Substitutions in a minibinder against SixA

The target is the phosphohistidine phosphatase SixA from Cecembia.

Target sequence: MEINKVLFLLRHGEAALSSVSGRDFDRPLKESGEKQLHRLSKTLKNKGLYFDLVLCSNAVRTLETEKIIEKYLPVKEAYFLSDLYEANPSKMLDLINGTSDEVRNLLIIGHNPGISALAAYLSGDNFINLRPGMMTKLDLFQSNWNMVGNNTGHLTEVLY

Starting binder sequence: SLKQLYEYLDDSGSLTPEQQKEFVALAKDALRNDPGMIPEYRSVTINTLREYADPSDRPEIEELAR

The two are predicted to dock like this:
């Protein structure tokens, strides 16, 4: 028996309540949010983790989150997608289902409520609510990304 | 509005006490009365409501969770 695919879901770190531009899209991480992600990234590095693919919302706070992560551990490819800004679980699931099966370790960096709702949907655990800078690790029962859906992931770790 | 509710959920963990009170009111109303609420967001809304609401609200919250 082999675990071929692992899905990681990350809510961005704590963000400023406003931005210089006044746009939600442009809100940066707070210093506390940066510290959250440096701490998380050190934990991930110490576990020897790597990501074959990162799909990240293109908001400033999620971009900054990804940039901290990639300073600490290998990321083979990263895409910054407007489709993940304010995405609901269905949109994120479409992206997961379209992922190449050559990808083993997939990271999605997104926003609440969608990212927590997706974690709950995939694991069947309705009590999941990711805090800022919190990551869930889901071991997938399916060998193909296109088979990922309701109750197909086993929540094995919560990292923060 | 649902838009405001979702914005508060996006910022949960960072809301001021005033925003938390506004969230509680919006969440209860949406869960009870708004057919447009995205079903997948109910569990996150309930879990956030459990975190922010006054303990005396808990029976109402658990009724909404059913």
């Amino acid at each position: 028996m082999e675990i071929n695919k692992v899905l990681f879901l990350l809510r961005h770190g704590e963000a400023a309540l406003s931005s210089v531009s006044g746009r939600d899209f442009d809100r940066p991480l707070k210093e506390s949010g940066e510290k959250q992600l440096h701490r998380l990234s050190k934990t991930l590095k110490n576990k020897g983790l790597y990501f074959d693919l990162v799909l990240c919302s293109n908001a400033v706070r999620t971009l900054e989150t990804e940039k901290i992560i990639e300073k600490y551990l290998p990321v083979k490819e990263a895409y910054f997608l407007s489709d993940l800004y304010e995405a609901n679980p269905s949109k994120m699931l479409d992206l997961i289902n379209g992922t190449s099966d050559e990808v083993r370790n997939l990271l999605i960096i997104g926003h609440n409520p969608g990212i927590s709702a997706l974690a709950a949907y995939l694991s069947g655990d309705n009590f999941i609510n990711l805090r800022p800078g919190m990551m869930t690790k889901l071991d997938l029962f399916q060998s193909n990304w296109n088979m990922v859906g309701n109750n197909t992931g086993h929540l094995t770790e919560v990292l923060y | 509005s649902l838009k405001q509710l979702y914005e508060y959920l996006d910022d949960s963990g960072s809301l001021t006490p005033e925003q938390q009170k506004e969230f509680v009111a919006l969440a209860k109303d949406a869960l009870r009365n708004d057919p447009g609420m995205i079903p997948e967001y109910r569990s996150v809304t309930i879990n956030t409501l459990r975190e922010y609401a006054d303990p005396s609200d808990r029976p109402e919250i658990e009724e909404l969770a059913r």

All structures and binding outcomes here are computed predictions, not measurements.

1. What do Val44Leu and Asn47Ile do in the binder's third helix? Prediction: The mutant is predicted to bind far more weakly than the start. Val44 rests against target Pro113, Ser116 and Ala117, while Asn47 hydrogen-bonds to the target backbone at Asn126 and Ile128. The mutant has no reliable placement. Leucine may crowd its site, and isoleucine cannot form side-chain hydrogen bonds, so either could be responsible.

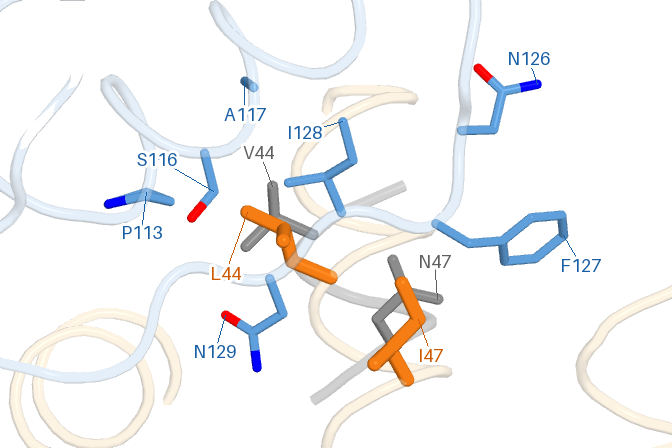
Val44Leu and Asn47Ile, with old side chains gray, new ones orange, and target residues, including Pro113 and Asn126, blue. The close-ups each come from a single predicted structure, whose polar contacts are dashed; the description keeps to bonds found in a majority of the models.

2. How does Ser14Tyr, in the loop after the binder's first helix, fare? Prediction: The calculation strongly disfavors it. Serine hydrogen-bonds to target Glu14, whereas the mutant's position on the target is uncertain. Tyrosine keeps a hydroxyl, but its bulky ring may hold that group too far out.

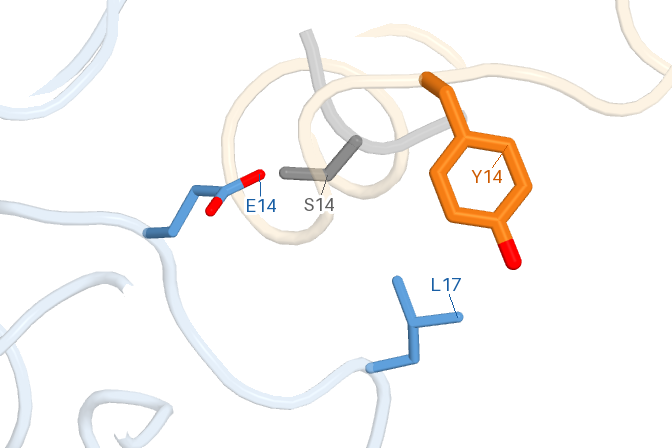
Ser14Tyr beside target Glu14 and Leu17.

3. What follows from pairing Asp10Glu with Tyr41Met? Prediction: This is a much poorer predicted binder. Asp10, in the first helix, forms salt bridges with target Arg27 and Arg61. Tyr41, in the third, lies against target Asn88, Pro89, Pro113, Gly114 and Ala117. No dependable complex emerges for the mutant. Glutamate keeps the charge but adds length, while methionine gives up a broad ring; their effects cannot be separated.

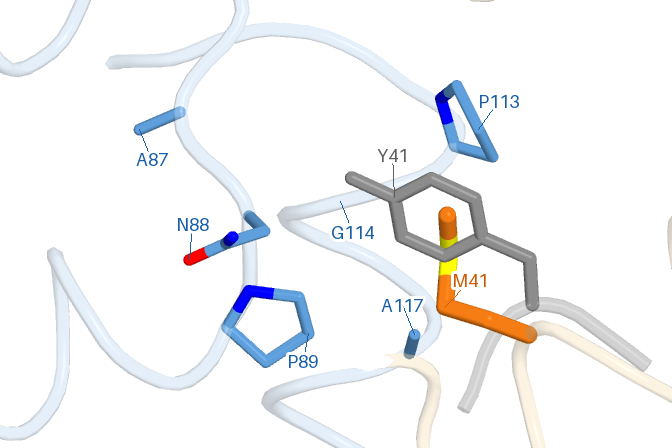
Tyr41Met among target Asn88, Pro89, Pro113 and Ala117.

4. Do Ala25Ser, in the binder's second helix, and Ile38Pro, in a loop, make a difference? Prediction: They are predicted to impair binding severely. Neither original residue touches the target consistently, so the contacts do not explain why the mutant lacks a convincing bound position. A change in the binder's own shape is one possibility.

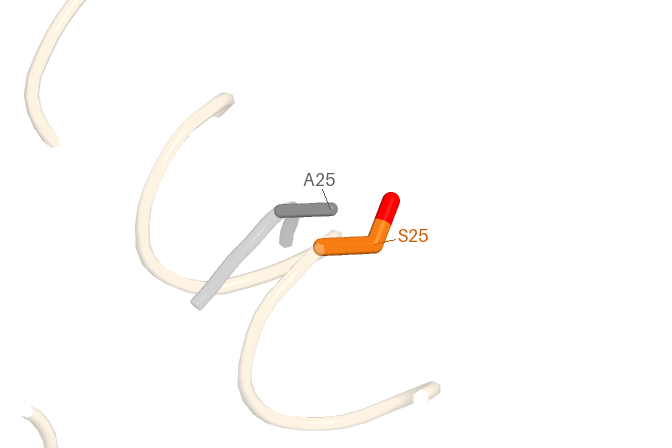
Ala25Ser, with no target residue near enough to draw.

5. What happens with Tyr41Leu and Val44Pro? Prediction: Binding is predicted to be much weaker. Both original side chains cover target Pro113 and Ala117, and the mutant cannot be placed with confidence. Leucine offers less surface than tyrosine, and proline, which lacks a backbone amide hydrogen, may disrupt the third helix.

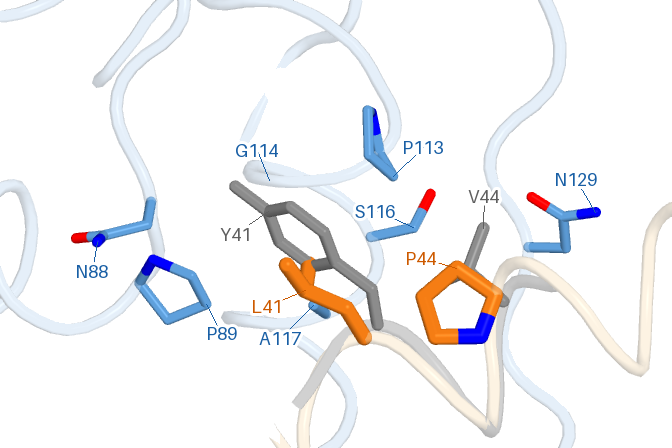
Tyr41Leu and Val44Pro near target Pro89, Pro113 and Ala117.

6. How does the binder respond to Asp10Thr with Ser14Lys? Prediction: The pair is heavily disfavored by the calculation. Threonine removes the charge that paired with target Arg27 and Arg61, and lysine replaces the short hydrogen-bonding partner of target Glu14. Either loss could matter, but the new complex is too uncertain to show replacement contacts.

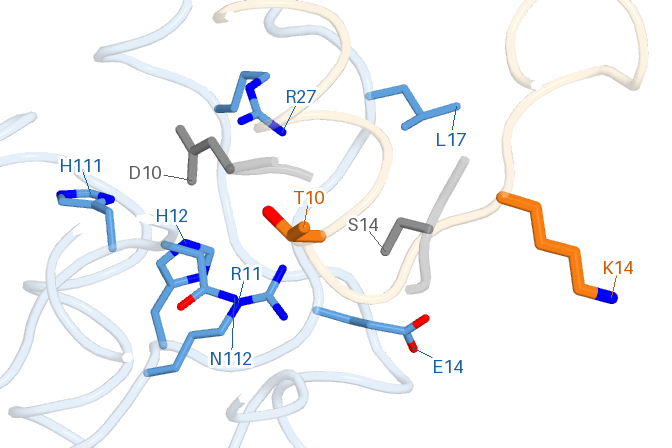
Asp10Thr and Ser14Lys near target Arg11, Glu14 and Arg27.

7. What is the effect of Tyr41Thr with Asn47Trp? Prediction: The result is a far poorer predicted binder. It has no trustworthy bound arrangement. Threonine is probably too small to span tyrosine's patch around target Pro89 and Pro113, while tryptophan may not fit where asparagine bonds to the target backbone.

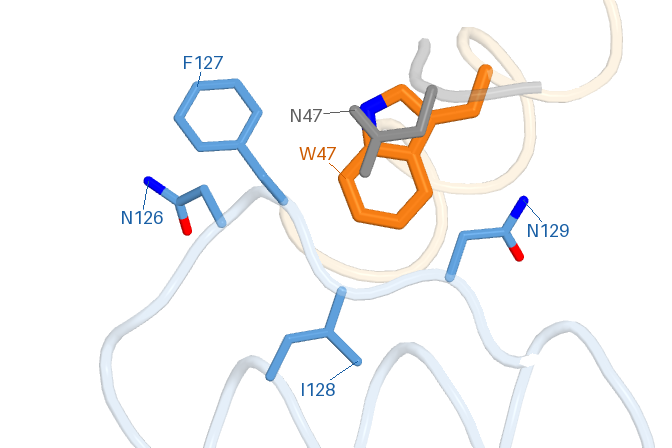
Asn47Trp beside target Asn126, Phe127, Ile128 and Asn129.

8. What do Ser12Asp and Glu40Asp bring? Prediction: This mutant is predicted to bind much more weakly. Loop residue Ser12 hydrogen-bonds to target Arg11 through both backbone and side chain. Asp12 instead touches target Glu14 and bonds to the backbone of target Ala15. In the third helix, Glu40 rests on target Pro89, whereas the shorter Asp40 only grazes Pro89 and Ala117. The lost bonds, neighboring acids and thinner packing could all contribute.

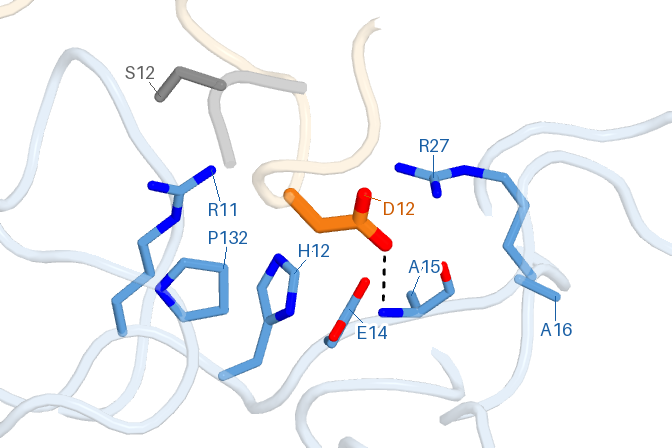
Ser12Asp near target Arg11, Glu14 and Ala15.

9. How does Val44Met fare alone? Prediction: It is predicted to impair binding greatly. Valine sits against target Pro113, Ser116 and Ala117, but with methionine no reliable complex is found. Both are hydrophobic, which suggests that valine's compact, branched shape matters here.

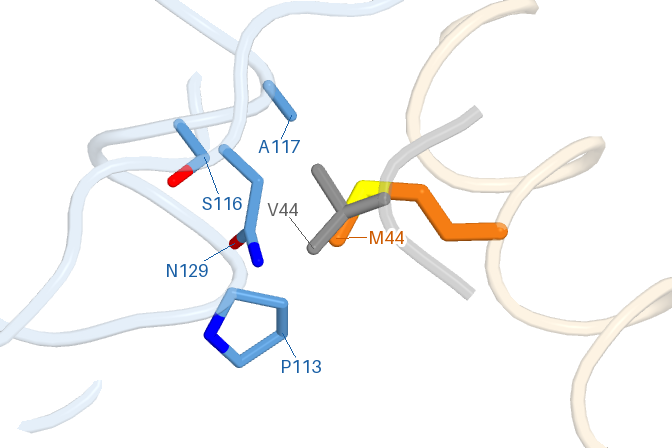
Val44Met facing target Pro113, Ser116 and Ala117.

10. What does Asp10Gln do by itself? Prediction: The calculation disfavors it by a wide margin. Neutral glutamine cannot reproduce aspartate's salt bridges to target Arg27 and Arg61, and the binder's placement becomes uncertain. Lost charge is a plausible cause, though added length may also count.

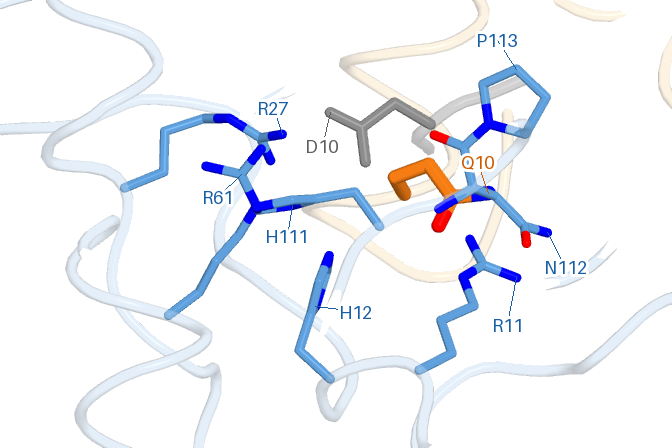
Asp10Gln among target Arg11, Arg27, Arg61 and His111.

11. What comes of Asp10Lys with Ser43Thr? Prediction: Far weaker binding is predicted, so the start remains the best design so far. Lysine puts a positive charge where aspartate met target arginines, and threonine adds a methyl group where the third helix touches target Asn126. Repulsion seems plausible, but the complex is poorly defined and neither substitution is tested alone.

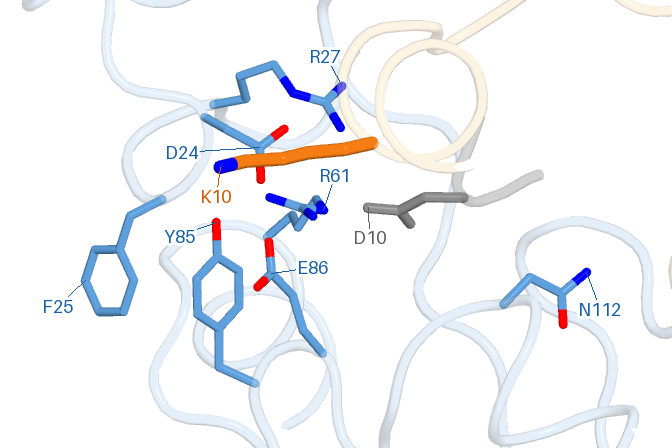
Asp10Lys near target Asp24, Arg27, Arg61 and Glu86.

12. How do Glu7Arg and Thr45Ile affect the design? Prediction: The mutant is predicted to bind more tightly and becomes the best design so far, with both substitutions carried forward. Glu7, in the first helix, has no lasting target contact, whereas Arg7 forms salt bridges with target Asp24 and Glu86. Position 45, in the third helix, makes no consistent contact before or after. The new charge pairing is the likelier explanation, although isoleucine may contribute indirectly.

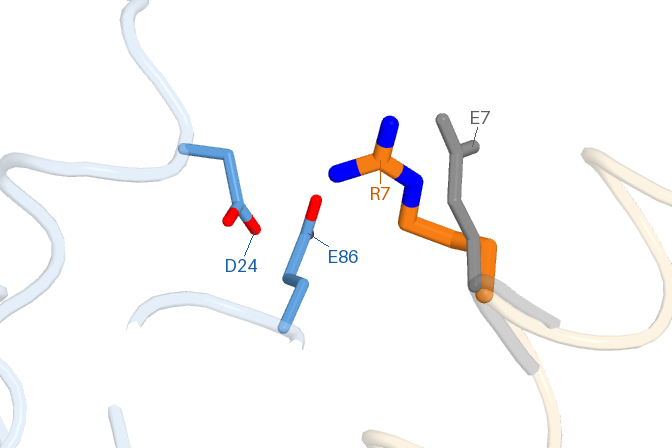
Glu7Arg beside target Asp24 and Glu86.

13. What happens when Tyr41Leu alone is added to this design? Prediction: It gives a poorer predicted binder than the best design so far. Leucine retains contact with target Pro113 and Ala117 but loses Asn88, Pro89 and Gly114, suggesting that the ring's breadth matters. Binder Asp10 also changes partners, trading its salt bridge with target Arg27 for one with Arg11 and gaining contacts with target His12 and His111.

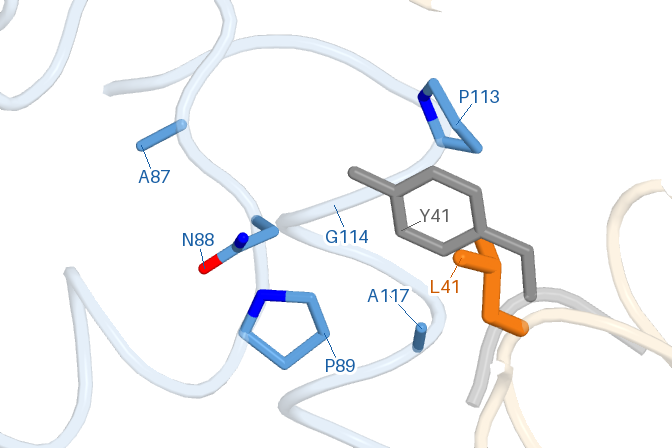
Tyr41Leu among target Asn88, Pro89, Pro113 and Ala117.

14. What does Ser14Lys do as a single substitution? Prediction: It is strongly disfavored by the calculation. Serine's hydrogen bond to target Glu14 disappears, and lysine finds no steady partner despite its complementary charge. Binder Asp10 also loses its backbone hydrogen bond to target Arg11, and binder Asp11 its salt bridge to target Arg27. Together with Ser14Tyr, this suggests that a small residue helps seat the loop.

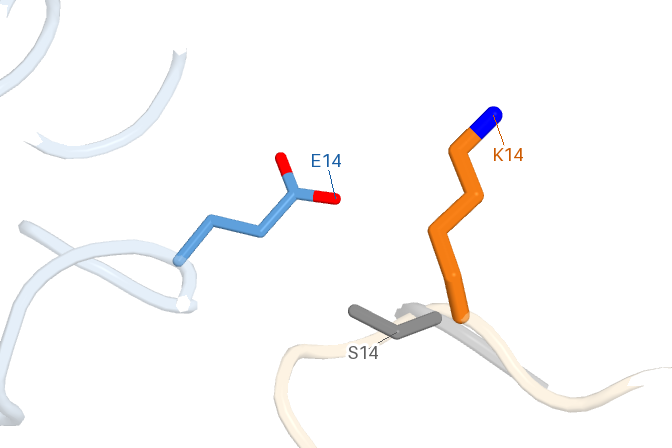
Ser14Lys beside target Glu14.

15. How does Tyr41Arg combine with Val44Ala? Prediction: The pair is predicted to impair binding sharply. The original residues share the largely nonpolar patch at target Pro113 and Ala117, and the mutant has no credible placement. Arginine brings a charge to that surface and alanine covers less of it, so both may be costly.

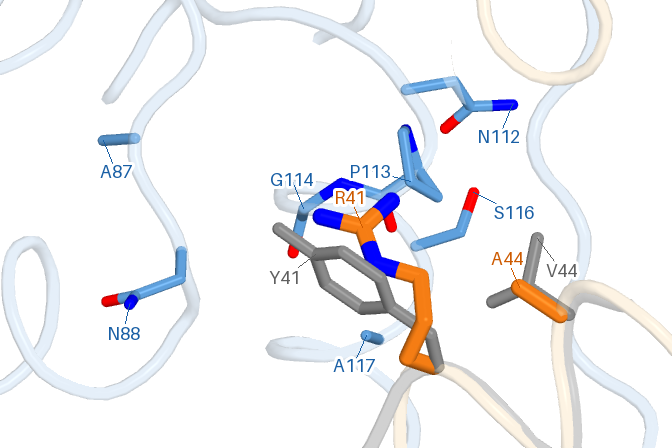
Tyr41Arg and Val44Ala near target Asn88, Pro113 and Ala117.

16. What follows from Leu9His in the binder's first helix? Prediction: This is a better predicted binder than the best design so far, and the substitution is kept. Leucine touches target Pro113, while histidine reaches Asn112 as well, perhaps because its polar ring suits that neighbor. Binder Asp10 gains contact with target His12 and a hydrogen bond to His111. It loses its salt bridge to target Arg27 but no longer lies near the acidic Asp24 and Glu86. A similar shift accompanies Tyr41Leu, so that rearrangement alone does not ensure a gain.

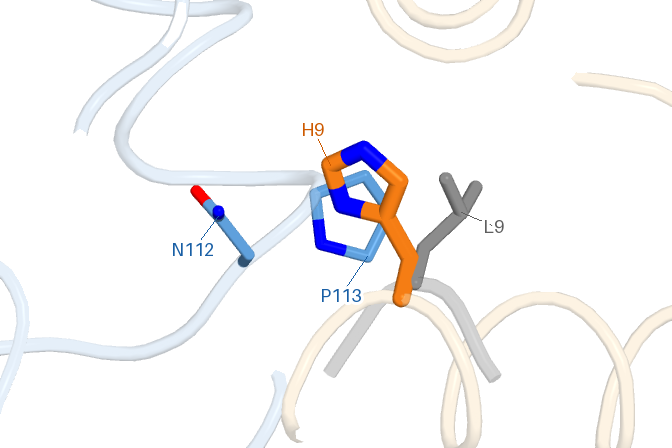
Leu9His beside target Asn112 and Pro113.

The best design overall carries Glu7Arg, Leu9His and Thr45Ile. It is predicted to bind far more tightly than the start, and its interface is modelled with confidence.

Final binder sequence: SLKQLYRYHDDSGSLTPEQQKEFVALAKDALRNDPGMIPEYRSVIINTLREYADPSDRPEIEELAR

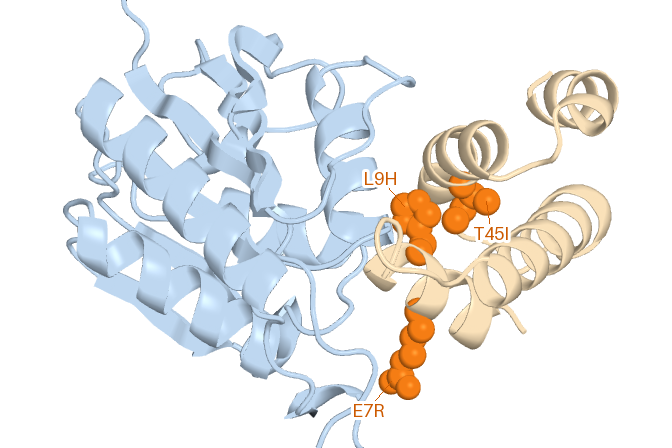
The final complex, with the target pale blue, the binder pale orange, and the Glu7Arg, Leu9His and Thr45Ile side chains as orange spheres.

The predictions favor a binder that combines a polar network with closely fitted packing. In the first helix, they favor a short acid at position 10, where aspartate pairs with target Arg61 and hydrogen-bonds to His12 and His111. Around it, binder Asp11 pairs with target Arg27, positively charged Arg7 with target Glu86, and His9 lies against target Asn112 and Pro113. Arg7 is tested only alongside Ile45. In the following loop, small polar serines at 12 and 14 appear to suit target Arg11 and Glu14.

In the binder's third helix, the predictions favor a broad aromatic ring at 41 and a compact hydrophobic side chain at 44, covering target Pro113 and Ala117. Binder Asn47 supplies an amide to bond with the target backbone at Asn126, though its contribution is never isolated. The calculation argues against removing the acid at binder position 10, placing long or bulky residues at 14, trimming the ring at 41 or lengthening the side chain at 44. Prolines in or just before the third helix also look risky, although that evidence comes only from paired substitutions.